# A nanobody on the surface of a cupin

An arginine at the end of a proline-rich loop is the landmark of this site, which lies on a cupin domain-containing protein from Microbacteriaceae. The binder is a nanobody, and each new design mutates the best one so far, the incumbent. All structures and binding changes here are computed predictions, not laboratory observations.

Target sequence: MTELNSHLLDIATAELAPSPAPARIVSGDPTCKEKVIVDTGSLEIGVWEVTPGVFDSVKHDIGEVVQFVSGAGRIEHPDGTVSPIAAGVVVEFLPGWTGTWYIEETTRKLYTIYKTAPAQA

Starting nanobody: QVQLVESGGGLVQAGGSLRLSCVVSGSISSNNVLGWYRQAPGKQRELVAAISDEGKTNYVDSVKGRFTISKDNAKKTVYLQMNSLKPEDTADYFCNLYIDTLRSDEVWGQGTQVTVSS

This is the structural model for those sequences.
């Protein structure tokens, strides 16, 4: 059987499909688009884009690594520290992370989401 | 374990209406989004409408003004009211729950077929 590879040649300009708005909007009217590139069942890589606004975010039992492709703003972490949103910035969200995204300019990210192993009962 | 069960699909003439229902079983974490997607033959599955846990809705342009998503938290049910149906609305319609997880771990219903005849 031939295995299939996935790729996206131009993440900065790729056409993305509408996706649901953020679940917990604090202010503004942010809207989202996305395209999944890789989905193995334990790892997902894709491109996501959001328009300006402020929203809360929760990582329940997944982690996420983000490289921002374009945009401007900041992310406020649970301890009050701040990561900038700008092209080239990389941010990691460990499982259980909660925080707030402040999107000042339409922001596009390349993301990798991974699932941690379930805790043994 | 969360499960989604759709109902309400069927055959309807253009201009008609249908109401889809999706019953959610199990416990749902906060910051969730419930949505309806559709997939026509030969096309990729696409978002139709979504509603956040706080009740904010969004729609794709092709259905705006014709479709309404709503939910009844007491019944743990999300609805899609589809009015002024067109043949291009013909598709399998899927209920979806997203809570910031892997796409493969999103919860999907089994789908319900909507066929709009001309």
């Amino acid at each position: 059987m031939t295995e299939l590879n996935s790729h996206l040649l131009d993440i900065a300009t790729a056409e993305l499909a509408p996706s649901p708005a953020p679940a917990r909007i604090v202010s503004g009217d942010p809207t989202c688009k996305e395209k999944v590139i890789v989905d193995t069942g334990s790892l997902e890589i894709g491109v996501w884009e959001v328009t300006p606004g402020v929203f809360d975010s929760v990582k329940h039992d997944i982690g996420e690594v983000v490289q921002f492709v374009s945009g401007a703003g900041r992310i406020e972490h649970p301890d009050g520290t701040v990561s900038p949103i700008a092209a080239g910035v990389v941010v990691e969200f460990l499982p259980g992370w909660t925080g707030t995204w402040y999107i000042e300019e339409t922001t596009r990210k390349l993301y990798t989401i991974y699932k941690t192993a379930p805790a043994q009962a | 374990q969360v499960q989604l069960v759709e109902s309400g699909g069927g055959l309807v003439q253009a201009g008609g209406s249908l109401r889809l229902s999706c019953v959610v079983s199990g416990s749902i974490s906060s910051n969730n989004v419930l949505g309806w997607y559709r997939q026509a033959p030969g096309k990729q599955r696409e978002l139709v409408a979504a509603i956040s846990d706080e009740g904010k809705t969004n729609y794709v342009d092709s259905v705006k003004g014709r479709f309404t998503i709503s939910k009844d938290n007491a019944k743990k049910t999300v609805y899609l009211q589809m009015n002024s149906l067109k043949p291009e609305d013909t598709a399998d319609y899927f209920c979806n729950l997203y809570i910031d997880t892997l796409r493969s771990d999103e919860v999907w219903g089994q789908g319900t077929q909507v066929t709009v005849s001309s």

Numbering runs sequentially along each chain, without an antibody scheme. The arginine is the target's Arg24; mutations always belong to the nanobody.

## Around Arg24 and its loop

The first design combines Lys56Gly in CDR2 with Asp105Trp in CDR3. Lys56 rests on the target's Ile25 and forms a salt bridge with its Asp29, while Asp105 grazes its Lys115. Predicted binding is sharply reduced, and no reliable pose emerges. Either the lost charge pair or the bulky tryptophan could be responsible.

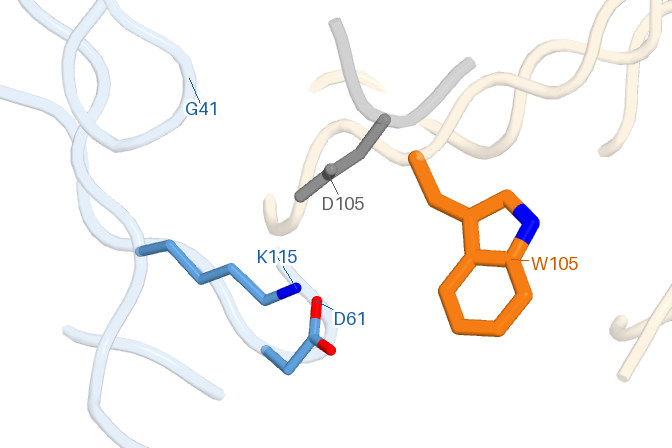
Asp105Trp overlaid on the earlier pose near Gly41, Asp61 and Lys115, with the old side chain gray, the new one orange and target residues blue. In every panel, a dashed line is a polar contact in that particular model; the text goes by what most predictions agree on, which may be fewer bonds.

Glu54Gln alters a CDR2 residue that lies against the target's Arg24 and pairs with its charge. The modelled interaction gets stronger, making this the incumbent. Glutamine still touches Arg24, but also contacts the target's Ile25 and hydrogen-bonds to its backbone. An amide can donate a hydrogen bond where a carboxylate cannot, which may outweigh the lost salt bridge.

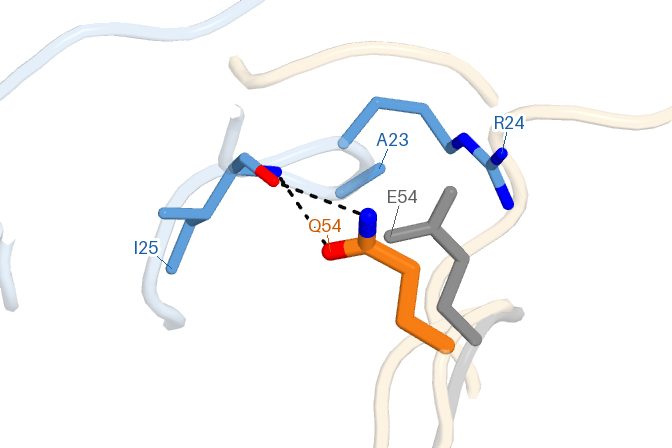
Glu54Gln beside the target's Ala23, Arg24 and Ile25.

Asn58Tyr enlarges a CDR2 side chain that only brushes the target's Ser19, Pro20 and Ala21. This design is predicted to bind far worse. Tyrosine finds no stable contact, and the nanobody's Val33 and Leu47 lose contacts with the same loop. The ring probably does not fit.

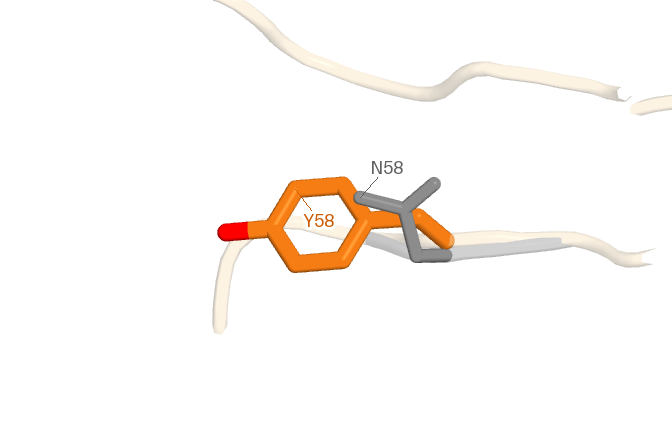
Asn58Tyr, with the old binder overlaid on the new pose.

Asn31Phe in CDR1 comes with Asp53Glu in CDR2. Asn31 touches the target's Arg24 and Val58, and Asp53 lies against Arg24 in a salt bridge. Predicted binding is improved, and both mutations are kept. Glu53 preserves the bridge, while Phe31 extends its reach to the target's Asp56 and Ser57. Broader coverage by the ring is a plausible reason, though the pair's effects cannot be separated.

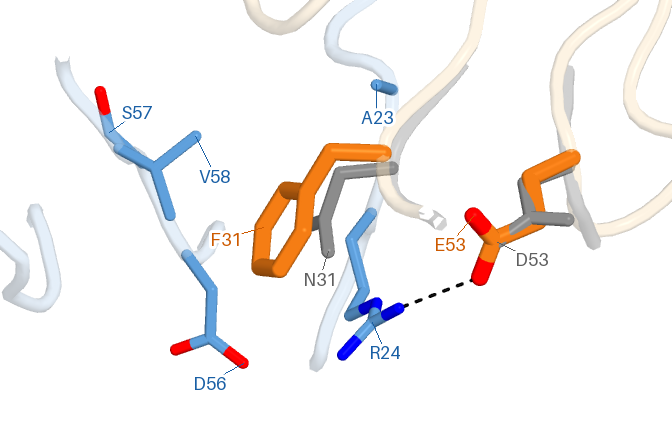
Asn31Phe and Asp53Glu with the target's Arg24, Asp56, Ser57 and Val58.

Phe31Gly removes that ring from the target's Arg24 and Asp56 to Val58. The modelled interaction weakens. Glycine merely skims the target's Ala23 and Arg24, and some CDR2 and CDR3 contacts disappear, suggesting that the ring fills useful space and steadies the pose.

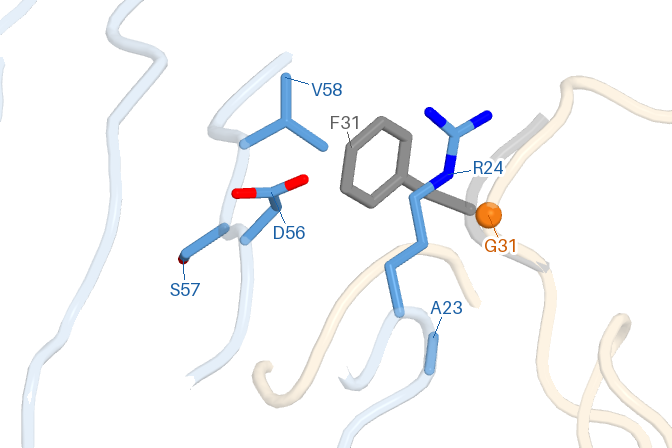
Phe31Gly near the target's Arg24, Asp56, Ser57 and Val58.

The next design pairs Gln54Ile with Asp105Val. Gln54 touches the target's Arg24 and bonds to its Ile25 backbone; Asp105 now hydrogen-bonds to the target's His60, close to the like-charged Asp61. Predicted binding drops steeply, with no dependable pose. Neither replacement side chain can hydrogen-bond, and either loss may matter.

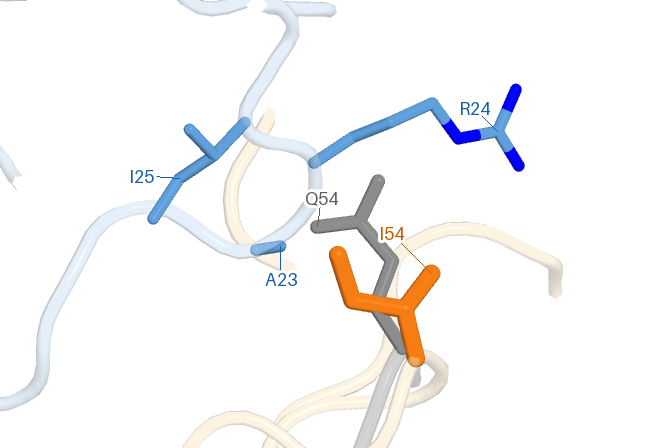
Gln54Ile overlaid on the earlier pose by the target's Ala23, Arg24 and Ile25.

Ser30Val changes a CDR1 residue in glancing contact with the target's Arg24. The design is predicted to bind worse. Valine makes the same faint contact, and the nanobody's Arg103 loses a hydrogen bond to the target's Tyr111. The local contacts do not explain the result.

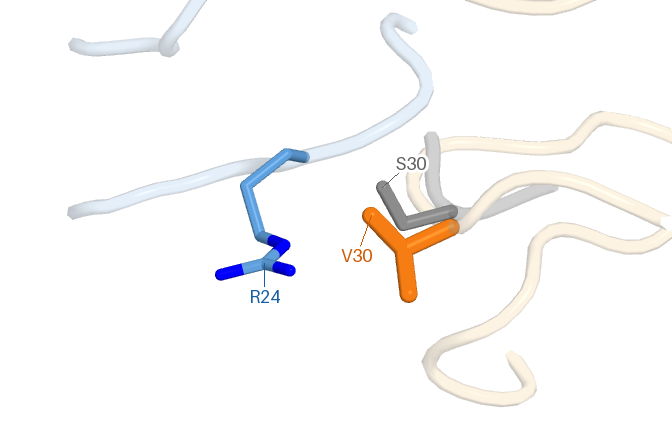
Ser30Val next to the target's Arg24.

Phe31Leu is joined by Ala50Asn in CDR2. Phe31 covers the target's Arg24 and Asp56 to Val58, and Ala50 sits on its Pro20. The modelled interaction becomes much weaker, and the nanobody cannot be placed with confidence. Leucine may cover too little surface, or asparagine may crowd the proline.

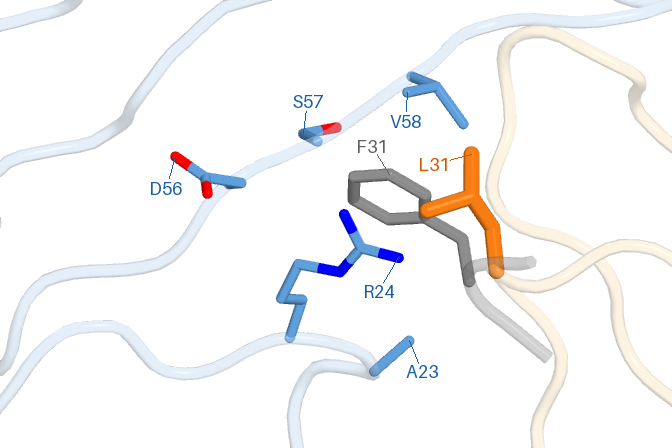
Phe31Leu overlaid on the earlier pose near the target's Arg24, Ser57 and Val58.

## CDR3 and the strands

Asp100Gln replaces a residue that contacts and hydrogen-bonds to the target's Ser57 and the backbone of its Val58, and forms a salt bridge with its Lys59. Predicted binding is greatly reduced, leaving no trustworthy pose. Glutamine is longer and neutral, so it probably cannot reproduce this compact polar network.

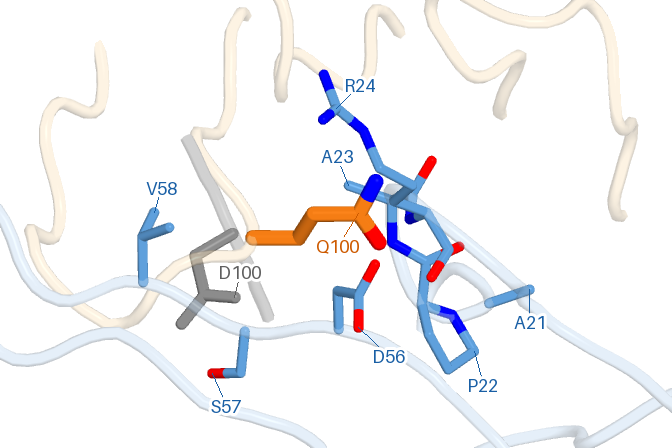
Asp100Gln overlaid on the earlier pose near the target's Asp56, Ser57 and Val58.

Leu102Ile and Ser104Leu arrive together. Leu102 lies against the target's Trp48, Tyr111 and Ile113, and Ser104 against its Ile62. The pair is predicted to bind better and enters the incumbent. Ile102 now meets the target's Ile62 and Ile113. Leu104 nestles among its Gly41, Ser42, Glu44 and Ile113 to Lys115, with a backbone hydrogen bond to Glu44. The added nonpolar packing may compensate for Asp100 losing its salt bridge, although neither mutation is tested alone.

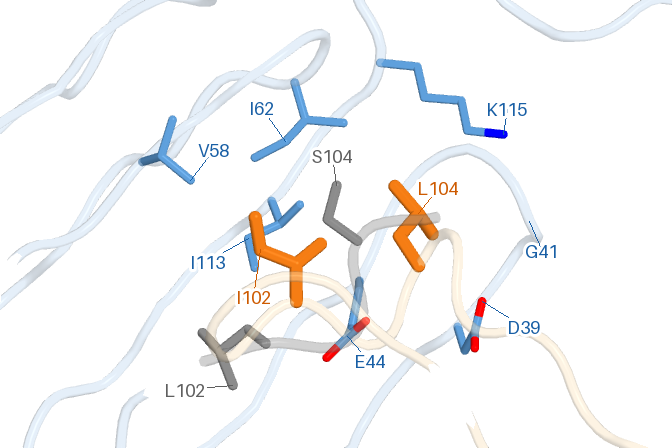
Ser104Leu and Leu102Ile among the target's Gly41, Glu44, Ile62, Ile113 and Lys115, with the old binder overlaid on the new pose.

Arg103Phe acts on a residue touching the target's Glu34 and Glu44, with a salt bridge to Glu34. The modelled interaction gets weaker. Phenylalanine keeps only the contact with Glu34 and offers it no charge, a likely drawback on this acidic patch.

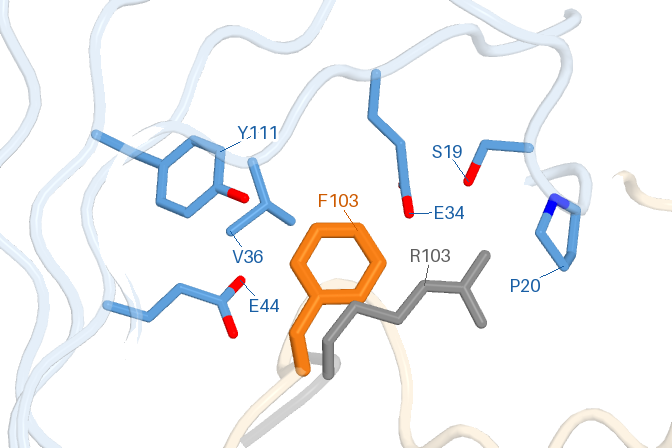
Arg103Phe near the target's Glu34, Val36 and Glu44.

Leu104Phe puts a ring where leucine sits between the target's Gly41 to Glu44 stretch and Ile113 to Lys115. Predicted binding is reduced. Phenylalanine additionally reaches the target's Leu43 and Ile62, but the backbone hydrogen bond to Glu44 is gone. Extra bulk may displace the main chain, so touching more residues need not help.

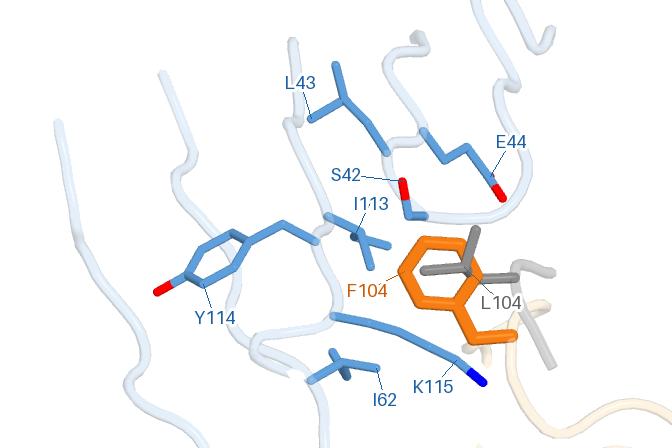
Leu104Phe among the target's Leu43, Glu44, Ile62, Ile113 and Lys115.

## The proline-rich loop and its flanks

Lys56Phe changes only the lysine that lies on the target's Ile25 and pairs with its Asp29. The design is predicted to bind much worse. Phenylalanine leaves both partners and just grazes the target's Gln120, while the nanobody's Glu53, Asp100 and Leu104 also lose contacts. Together with the earlier design carrying glycine here, this suggests that the charge pair helps position the binder.

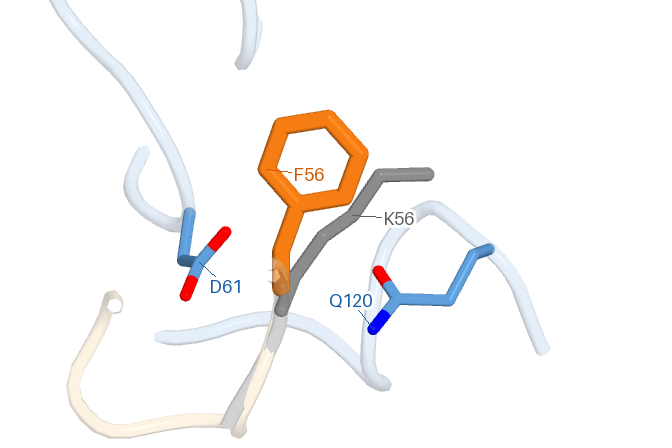
Lys56Phe near the target's Asp61 and Gln120, with the old binder overlaid on the new pose.

Tyr98Val shortens a CDR3 residue resting on the target's Pro20. Predicted binding is essentially unchanged, so the incumbent keeps its tyrosine. Valine has no lasting contact, but the nanobody's Ile99 gains the target's His60, and Asp100 shifts toward its Ala23. These gains may offset the losses.

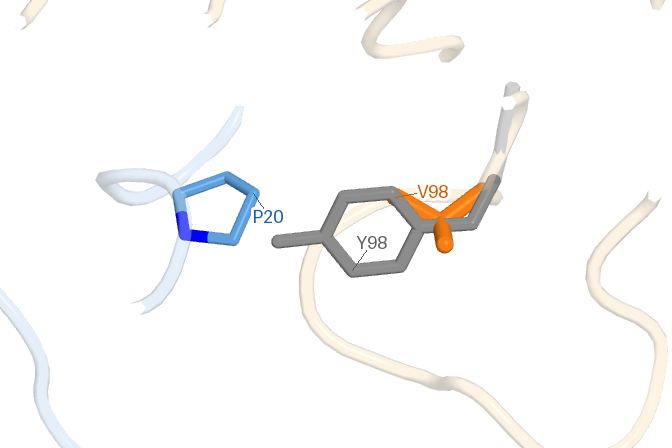
Tyr98Val beside the target's Pro20.

Ser52Asn lengthens a CDR2 residue that touches the target's Ala23. The modelled interaction strengthens, and the mutation is carried forward. Asparagine hydrogen-bonds to the backbone of the target's Pro22 and Ala23. The nanobody's Glu53 gains a main-chain bond to Ala23, and Asp100 recovers its bridge to the target's Lys59. The amide seems to reach exposed backbone groups that serine cannot.

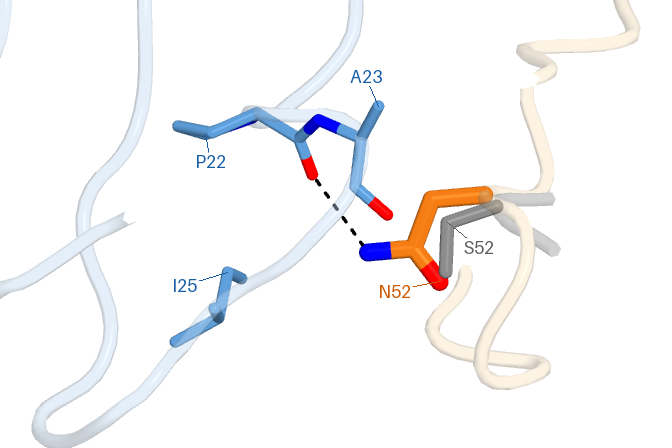
Ser52Asn with the target's Pro22, Ala23 and Ile25.

## The acidic patch and the loop backbone

Arg103Phe is now tried on this incumbent, where the arginine still touches the target's Glu34 and pairs with it. Predicted binding is again reduced. The ring contacts both Glu34 and Glu44 but can form a salt bridge with neither. The repeated result supports a role for the positive charge.

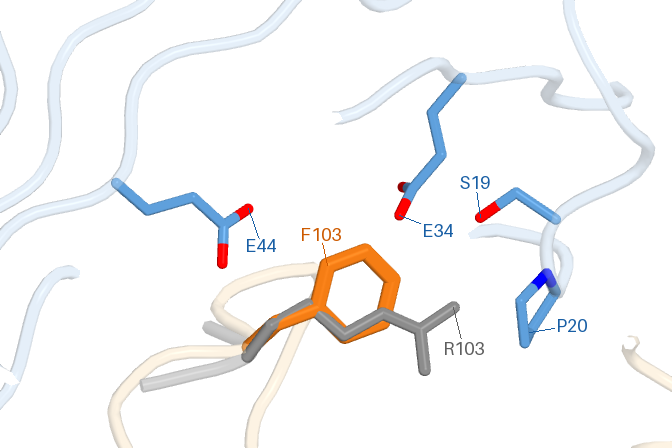
Arg103Phe beside the target's Glu34 and Glu44.

Asn52Tyr and Asn58Leu replace both CDR2 asparagines. Asn52 bonds to the backbone of the target's Pro22 and Ala23; Asn58 now bonds to that of Ser19 and Ala21 and touches Pro20. The modelled interaction is far weaker, with no credible pose. Losing the amides plausibly frees the loop, and tyrosine may also crowd it, but their shares are unknown.

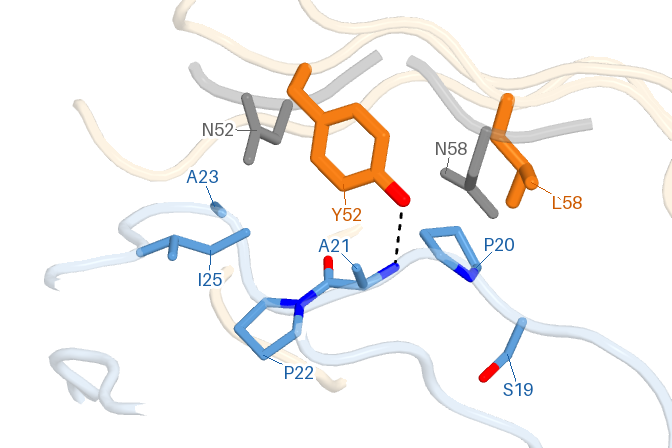
Asn52Tyr and Asn58Leu along the target's Ser19 to Ala23.

Gln54Trp swaps out the residue lying on the target's Arg24 and Ile25 and bonded to the Ile25 backbone. Predicted binding falls heavily, and no convincing pose is found. The rigid indole is probably too large and poorly placed to make glutamine's hydrogen bond.

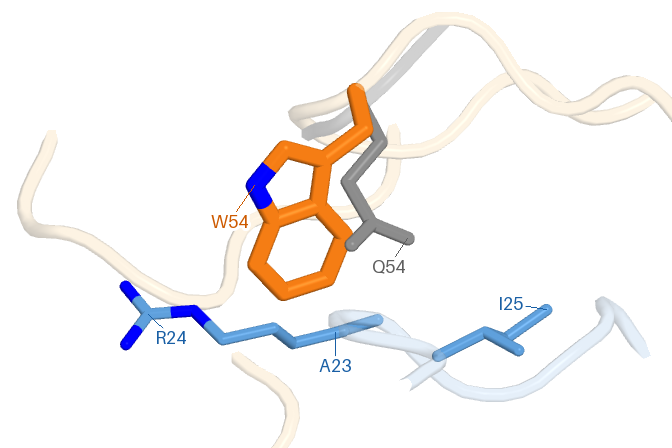
Gln54Trp overlaid on the earlier pose by the target's Ala23, Arg24 and Ile25.

## What this target wants

The best design carries Asn31Phe, Ser52Asn, Asp53Glu, Glu54Gln, Leu102Ile and Ser104Leu. It is predicted to bind far better than the starting nanobody, with a confidently modelled interface.

Final nanobody: QVQLVESGGGLVQAGGSLRLSCVVSGSISSFNVLGWYRQAPGKQRELVAAINEQGKTNYVDSVKGRFTISKDNAKKTVYLQMNSLKPEDTADYFCNLYIDTIRLDEVWGQGTQVTVSS

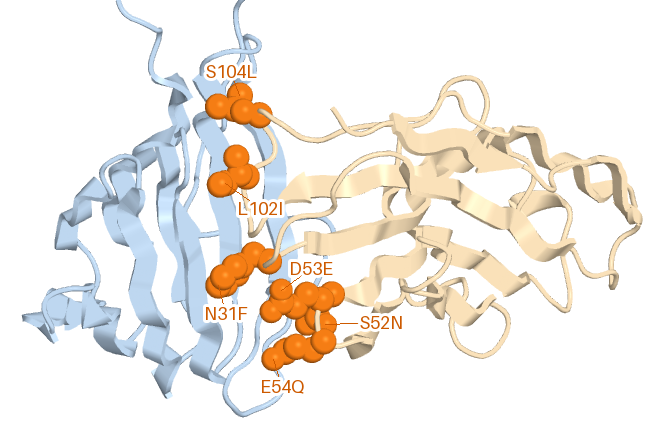
The whole final complex, with the target pale blue, the binder pale orange and side chains that differ from the start as orange spheres.

Along the target's proline-rich loop, the predictions favor amides that bond to exposed backbone: the nanobody's Asn52, Gln54 and Asn58. They favor an aromatic ring at binder position 31, spanning the target's Arg24 and Val58. The best design also has aliphatic side chains at 102 and 104, against the target's Ile62 and Ile113 respectively.

The predictions also favor keeping the charge pairs: binder Lys56 with target Asp29, binder Asp100 with target Lys59, and binder Arg103 with target Glu34. An acid at binder position 53 pairs with Arg24, while position 98 tolerates a smaller residue. They argue against neutralizing binder positions 56, 100 or 103, stripping the side chain from 31, placing valine at 30, or putting large rings at 54, 58 or 104.